Side-chain substitutions in a nanobody against a STAS domain protein

The target was a STAS domain-containing protein from Streptomyces.

Target sequence: MENPTNAGTDQVLETNEPRFCVVPRTDRGISILRLSGDLDLTTVPLLMEAVNAAVHAEGRQRIVFDCTGLAFCDSSGLNFFLQLHKDADRTDGFVLAHVGTSFQGLLDLTGADQALTVTPDVDAALARLGPETI

Starting nanobody, numbered sequentially along the chain: QVQLQESGGGLVQAGGSLRLSCAASGTIGIRDVMGWYRQAPGKEREFVAAISSGGGTLYADSVKGRFTISRDNAKNTVYLQMNSLKPEDTAVYYCAVMKPLRTVFDFERYWGQGTQVTVSS

The predicted pose of the binder on its target:
């Protein structure tokens, strides 16, 4: 509970335990965005920047959202994916991988699973999106 | 409407460290993202790191594990701790505030004037 090495300076807050984190990587020309923590009104803009960065690097890009670490997603988080889906020019398609039971429940309740593609893991998502074609 | 002031750039040997700071004036809302971009000579400006008001973080793959972004909400100040610096990190580093737009999947972006980071071998 105490800051053992910090003698009364609170100038900078460390981000050792971020409430939401996006870790990007690329595999076979597909962007994989690993999500951790809570996706809600205050964290959605960070995920929006991650998508913009992935698309900017490649022009149009296929994306996997790896939801393995996604602990919480409310209606703001769901709306992010639905807006991305409706913006057909933003990506070359995207898939949600490894969706937890809470987020799956939200998808089922809203009918969003009819618009959004979900796979059990990242490997299945990569197979669904396929290799880049010429 | 938002003014940004960077500091902390300079010349450093490869393997060294620098800490950049950026103070924002004006209104920073709960949905606004603060971050850092960089531009090397002859290259496009590229994303480095971003932090949300709630402490969520995003890093470019090229800097992950070496750079750490943090913020002081009381001072509207964002920091970039840059460790294990490489000559490839040489660039002008720009502080940014990114305010989500309502009607498109993008941001209104406000930029600082930039601070030079030079990493010598």
């Amino acid at each position: 509970m105490e800051n053992p090495t910090n003698a009364g300076t609170d100038q900078v807050l460390e981000t050792n335990e971020p409430r939401f984190c996006v870790v990007p990587r690329t595999d076979r020309g597909i962007s994989i965005l690993r999500l951790s923590g809570d996706l809600d009104l205050t964290t959605v803009p960070l995920l929006m920047e991650a998508v913009n960065a992935a698309v900017h690097a490649e022009g149009r890009q296929r994306i996997v959202f790896d939801c393995t670490g996604l602990a919480f997603c409310d209606s703001s988080g769901l709306n992010f994916f639905l807006q991305l889906h409706k913006d057909a020019d933003r990506t070359d398609g995207f898939v949600l991988a490894h969706v937890g039971t809470s987020f799956q429940g939200l998808l089922d309740l809203t009918g969003a699973d009819q618009a959004l593609t979900v796979t059990p893991d990242v490997d299945a998502a990569l197979a669904r999106l396929g290799p880049e074609t010429i | 409407q938002v003014q940004l002031q960077e500091s902390g750039g300079g010349l450093v040997q490869a393997g060294g460290s620098l800490r950049l700071s950026c103070a924002a004036s004006g209104t920073i809302g709960i949905r606004d993202v603060m971050g850092w971009y960089r531009q090397a000579p002859g290259k496009e400006r590229e994303f480095v790191a971003a932090i949300s008001s709630g402490g969520g973080t995003l890093y470019a793959d090229s800097v992950k594990g070496r750079f750490t972004i943090s913020r002081d909400n009381a001072k509207n100040t964002v920091y970039l701790q840059m460790n294990s610096l490489k000559p490839e990190d040489t660039a002008v580093y720009y502080c940014a505030v990114m305010k989500p737009l309502r009607t498109v999947f993008d941001f209104e972006r406000y930029w600082g004037q930039g601070t030079q980071v030079t990493v010598s071998s």

Everything said here about structures and binding was computed rather than measured.

The first design combined Ile30→Ser + Gly56→Ser + Met98→Trp + Pro100→Ile. Ile30, Met98 and Pro100 had rested on the target's Thr42, Glu49 and Pro45 respectively, while Gly56 skimmed its Phe20 and Leu46. These substitutions made predicted binding far worse. No reliable pose emerged, so none could be singled out, and the starting nanobody remained the current lead.

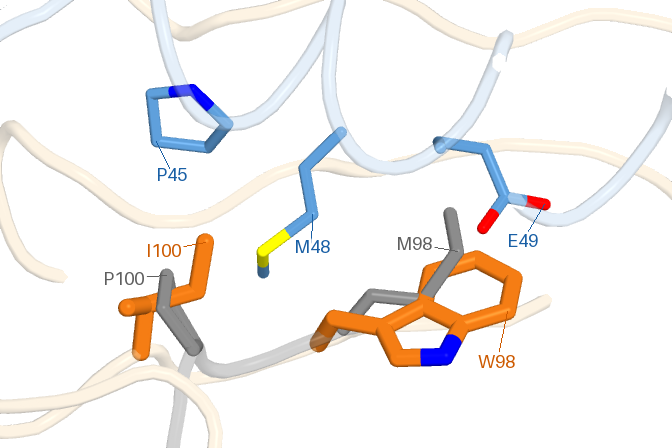
Met98→Trp and Pro100→Ile overlaid on the earlier pose near target Pro45, Met48 and Glu49, with old side chains gray, new ones orange and target residues blue. Each close-up shows one of several predicted models, with close polar atoms joined by dashes; a bond that most other predictions lack is treated as absent in the text.

Gly54→Asn changed a CDR2 residue that only brushed target Arg19. With it in place, predicted binding rose, and this design became the current lead. Asparagine lay against Arg19, probably supplying contact that glycine, lacking a side chain, could not.

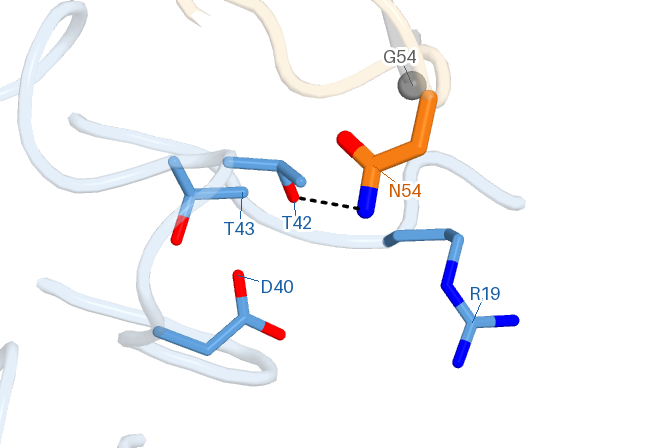
Gly54→Asn near target Arg19, Asp40, Thr42 and Thr43.

Ser52→Thr added a methyl group to a CDR2 residue grazing target Leu46. The modelled interaction was essentially undisturbed, and serine was retained. Threonine met Leu46 more fully, but the binder's Lys64 lost contact with target Val23, perhaps cancelling the gain.

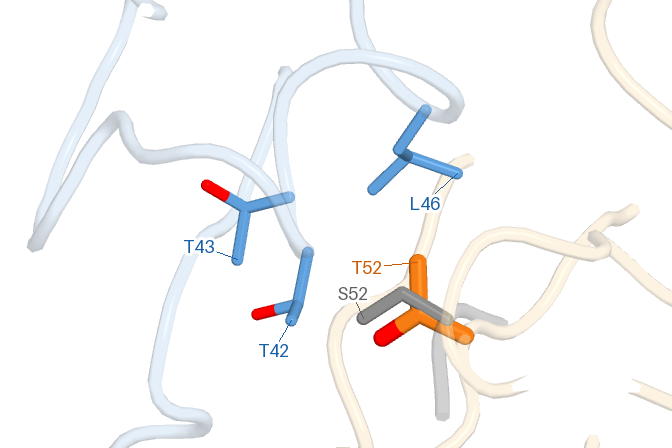
Ser52→Thr near target Thr42, Thr43 and Leu46.

Next came Gly55→Phe + Gly56→Ile + Tyr59→Val + Met98→Asn. The glycines had skirted target Pro18 and Arg19, Tyr59 lay at the edge of target Val22 and Pro24, and Met98 leaned on target Glu49. The set made expected binding far worse and was dropped. The model found no dependable complex, possibly because bulky residues strained the glycine-rich CDR2 turn.

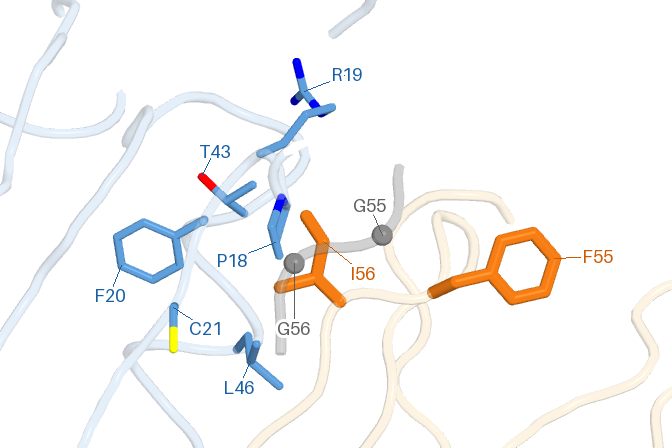
Gly56→Ile and Gly55→Phe near target Pro18, Arg19, Phe20 and Leu46.

Arg109→Tyr replaced a CDR3 residue that formed a salt bridge with target Glu49. With tyrosine in place, predicted binding probably fell, and arginine stayed. Tyrosine hydrogen-bonded to Glu49 but offered no complementary charge, a possible cost. The binder's Arg71 gained a backbone hydrogen bond to target Leu13, while its Arg31 and Leu58 lost some packing.

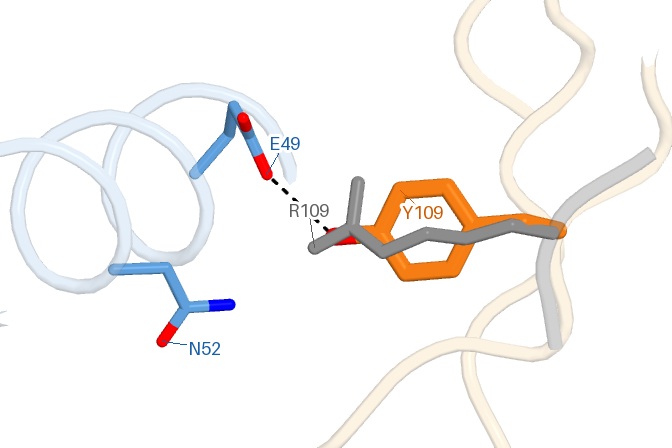
Arg109→Tyr near target Glu49 and Asn52.

Another design carried Ala50→Pro + Ser52→Tyr + Gly55→Glu + Phe105→Tyr. The first two positions had grazed target Leu46 and Gly55 bordered target Arg19, while Phe105 nestled among the target's Met48, Phe80, Gln83, Leu84 and Arg90. The computed interaction was severely undermined, and the current lead stood. No trustworthy pose remained to explain why, although proline can disrupt a strand and a hydroxyl is costly to bury among nonpolar groups.

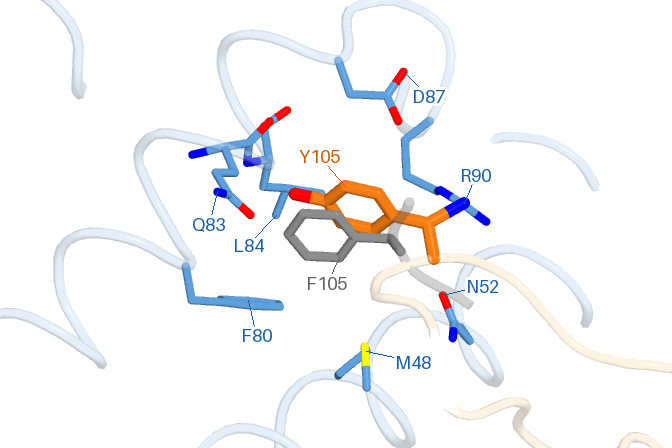
Phe105→Tyr near target Met48, Phe80, Leu84 and Arg90.

Ile30→Leu + Ser52→Arg + Gly55→Ser + Tyr59→Asp altered the CDR1 contact with target Thr42 and light CDR2 contacts around target Leu46, Arg19 and Val22. Together they made the nanobody a far poorer predicted binder and were discarded. Its placement was uncertain, though a long, charged arginine might have sat badly beside Leu46.

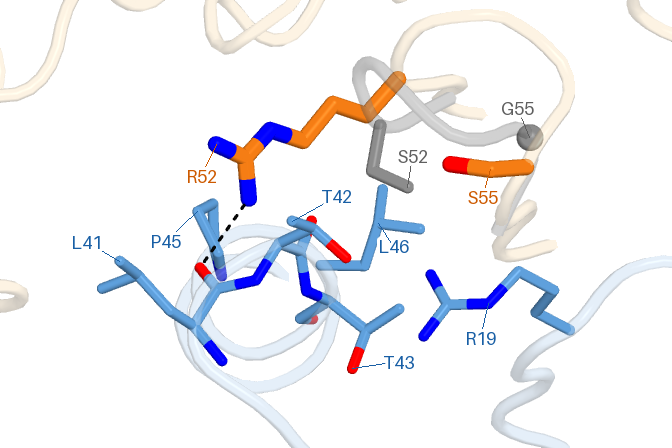
Ser52→Arg and Gly55→Ser near target Arg19, Thr42 and Leu46.

Arg109→His returned to the salt bridge with target Glu49. With histidine in place, modelled binding fell, so arginine again stayed. Histidine held no lasting target contact, the pose moved, and the binder's Arg31 and Leu58 left target Pro45 and Pro24 respectively. Shorter and mostly neutral, histidine was presumably a poor partner for the carboxylate.

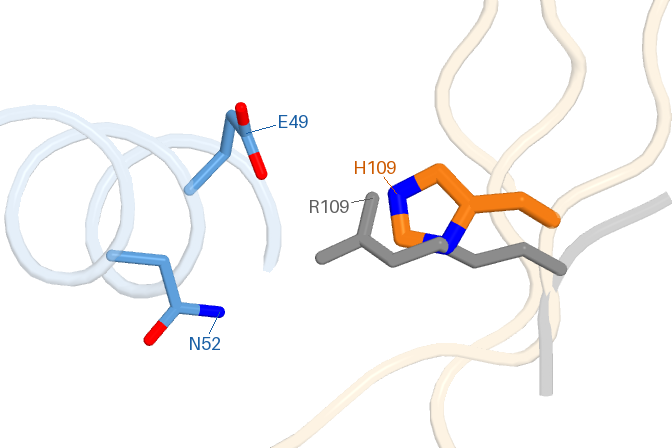
Arg109→His near target Glu49 and Asn52.

Met98→Arg put a positive charge on the CDR3 residue lying against target Glu49. The predicted interaction was about as strong as before, and the substitution was not kept. Arginine formed a salt bridge with Glu49, touched target Met48 and hydrogen-bonded to the backbone of target Pro45. However, the pose shifted, and although the binder's Val104 gained contacts, its Arg31, Thr57 and Lys64 lost some. Gains and losses apparently balanced.

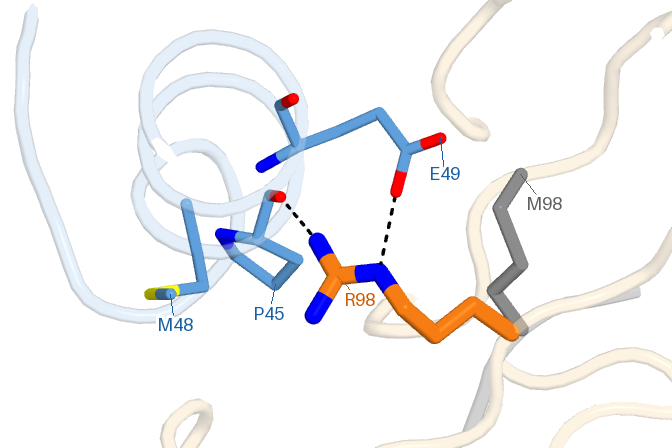
Met98→Arg near target Pro45, Met48 and Glu49.

Gly55→Arg + Gly56→Arg + Pro100→Ala + Phe105→Tyr changed the glycines near target Arg19, the proline against target Pro45, and the ring beside target Phe80 and Leu84. This combination made computed binding far worse and was set aside. No credible pose was found. Charge repulsion near Arg19 or a looser CDR3 could have contributed, but neither was isolated.

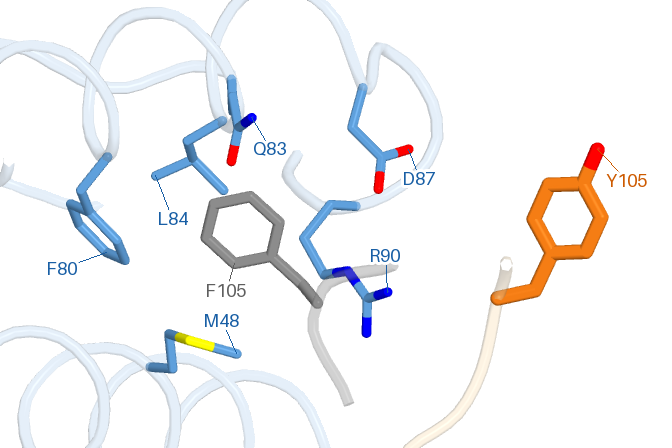
Phe105→Tyr overlaid on the earlier pose near target Met48, Phe80, Leu84 and Arg90.

In Ile30→Ser + Gly56→Thr + Tyr59→Asp + Asp106→Val, Ile30 had rested on target Thr42, while the others only skimmed the target, near Phe20, Val22 and Asn52 respectively. With these in place, expected binding fell sharply, and the current lead was unchanged. The complex could not be modelled reliably, leaving the cause open.

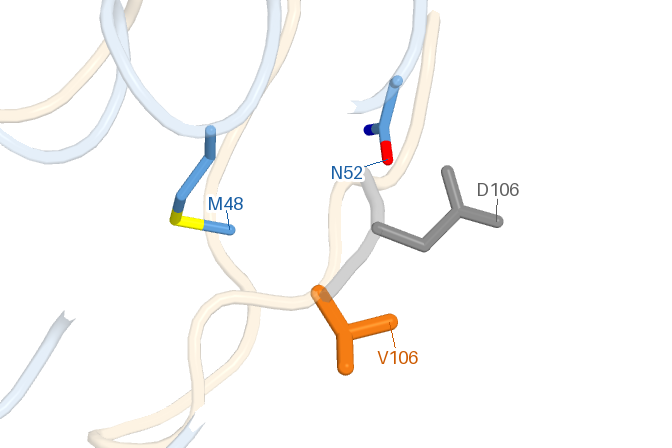
Asp106→Val overlaid on the earlier pose near target Met48 and Asn52.

Val33→Gln + Ile51→Phe + Asn54→Asp + Gly56→Ile followed. Val33 had sat against target Pro45 and Leu46, Asn54 met target Arg19, and Ile51 and Gly56 brushed Leu46. The predicted interaction was badly undermined, and nothing was carried forward. No convincing pose appeared; polar glutamine on a nonpolar patch was one possible liability.

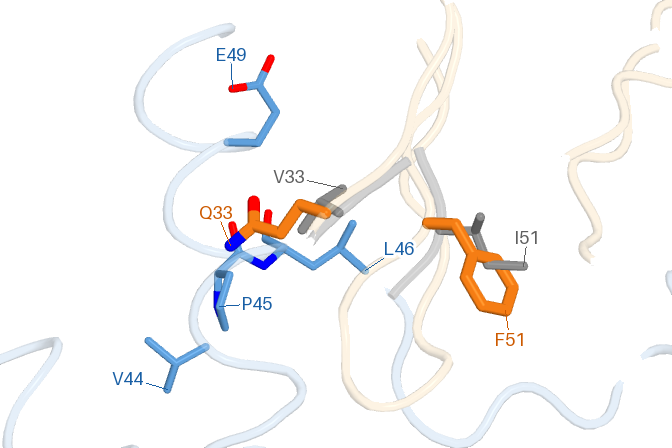
Val33→Gln and Ile51→Phe overlaid on the earlier pose near target Pro45, Leu46 and Glu49.

Met98→Leu revisited the residue resting on target Glu49. It made predicted binding better, and this design became the current lead. Leucine touched the same residue, so the contacts did not explain the gain. Its compact, less flexible side chain may simply have fitted more neatly.

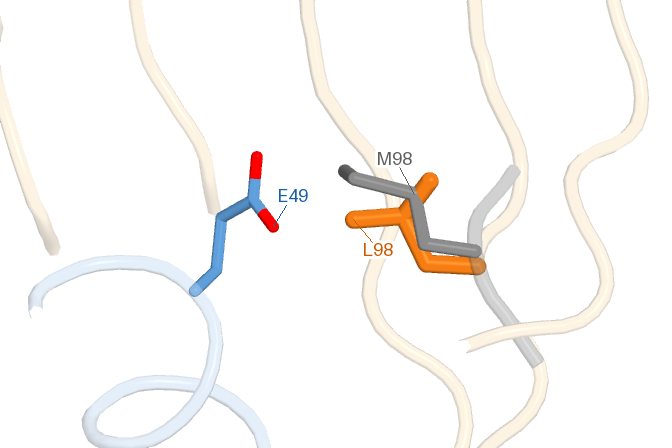
Met98→Leu beside target Glu49.

Val33→Met + Ile51→Val + Asn54→Arg + Gly55→Arg again changed the residues near target Pro45, Leu46 and Arg19. In the current lead, Asn54 also hydrogen-bonded to target Thr42. With this set in place, modelled binding fell steeply, and it was not adopted. Met33 and Val51 kept their predecessors' contacts, and Arg55 hydrogen-bonded to the target backbone at Glu17 and Arg19. Arg54 touched Thr42 but lost the hydrogen bond and the Arg19 contact, and the binder's Phe105 left target Gln83. Crowding positive charge near Arg19 may have outweighed the new bonds.

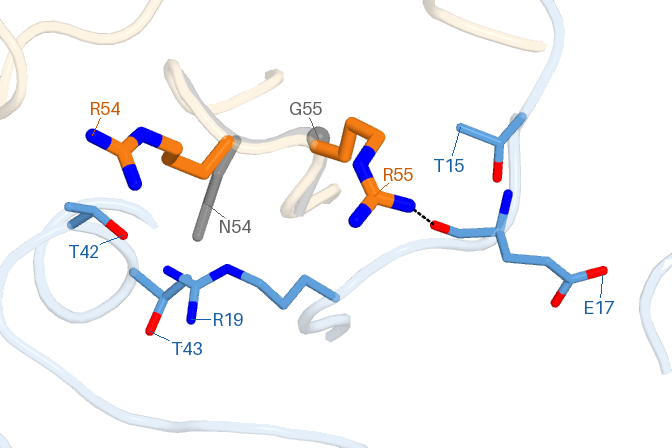
Gly55→Arg and Asn54→Arg near target Glu17, Arg19 and Thr42.

Ile30→Leu + Asn54→Lys + Phe105→Leu + Arg109→Tyr spanned all three CDRs. Ile30 had touched target Thr42, Asn54 target Arg19 and Thr42, Phe105 the patch around target Phe80, and Arg109 target Glu49. The predicted interaction was reinforced, giving a new current lead. Leu30 and Lys54 made only faint contact, and Tyr109 hydrogen-bonded to Glu49. Leu105 settled among target Met48, Val51, Phe80, Leu84 and Arg90, with a backbone hydrogen bond to target Asn52. Elsewhere the binder's Arg31, Phe47 and Pro100 gained contacts, while its Thr57 lost a bond to target Phe20. A better fit at 105 was plausible but unproven, and Tyr109 alone had probably been unfavorable.

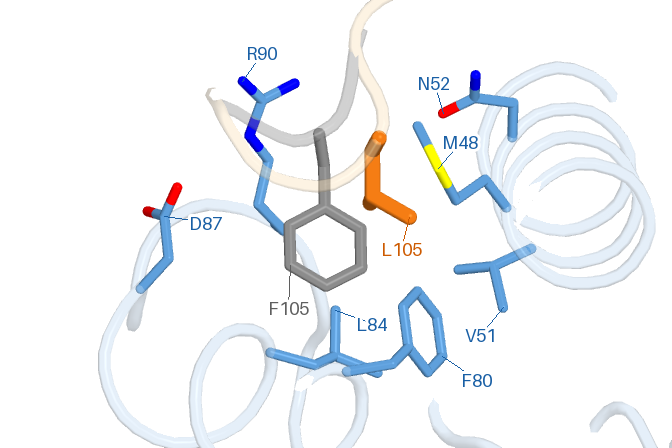
Phe105→Leu near target Met48, Val51, Asn52, Phe80 and Leu84.

Ser52→Lys + Gly55→Trp + Thr57→Met + Phe107→Ile replaced residues grazing target Leu46 and Arg19, the threonine whose backbone paired with target Val22, and the ring covering target Pro45, Met48 and Glu49. They made expected binding far worse and were dropped. No dependable pose resulted, perhaps because CDR2 was crowded or the broad aromatic contact was gone.

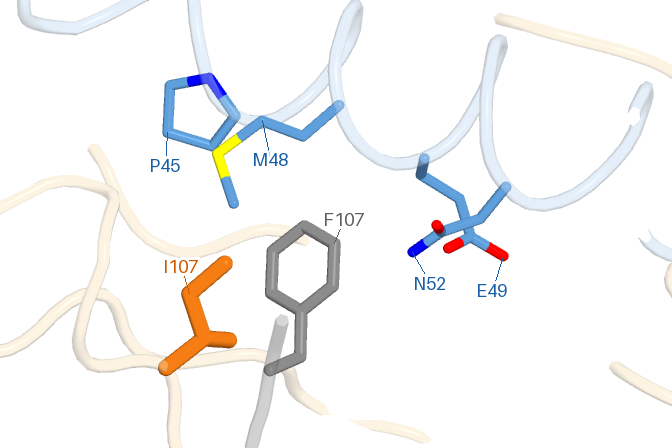
Phe107→Ile overlaid on the earlier pose near target Pro45, Met48 and Glu49.

The best design overall therefore carried Ile30→Leu + Gly54→Lys + Met98→Leu + Phe105→Leu + Arg109→Tyr. It was predicted to bind far better than the starting nanobody, through a confidently modelled interface.

Final sequence: QVQLQESGGGLVQAGGSLRLSCAASGTIGLRDVMGWYRQAPGKEREFVAAISSKGGTLYADSVKGRFTISRDNAKNTVYLQMNSLKPEDTAVYYCAVLKPLRTVLDFEYYWGQGTQVTVSS

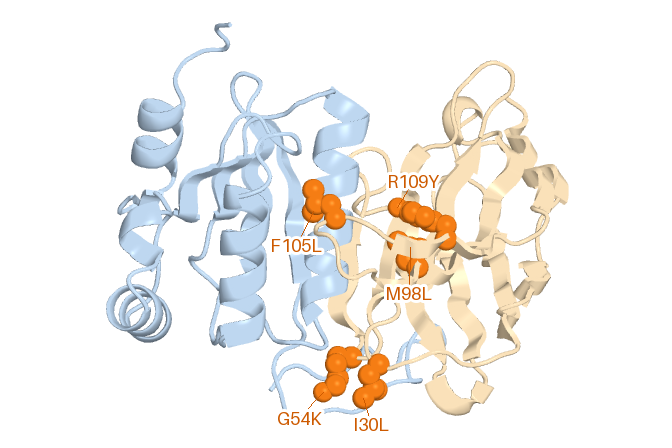
The final complex, with the target pale blue, the binder pale orange and side chains differing from the start as orange spheres.

The predictions favored nonpolar coverage of the target's helices. The binder's Val33, Leu58, Pro100 and Phe107 covered the surface around target Pro45, Leu46 and Met48, while its Val104 and Leu105 reached target Phe80 and Leu84. Target Glu49 was central, with leucine the preferred neighbor at binder position 98 and hydrogen bonds from the binder's Tyr37 and Tyr109. As a single choice at 109, arginine beat histidine and probably tyrosine. Around the rim, the binder's Asp106 formed a salt bridge with target Arg90, and its Arg31, Thr57 and Lys64 bonded to the target backbone at Leu41, Val22 and Pro24 respectively.

The predictions also favored keeping the binder's Gly55 and Gly56 and a small residue at 52, whereas 54 accepted asparagine or, in combination, lysine. Every design that replaced either glycine fared far worse, although each carried other substitutions too. Added bulk or clustered charge in that turn appeared best avoided, and an extra salt bridge brought no predicted benefit when it came at the expense of existing contacts.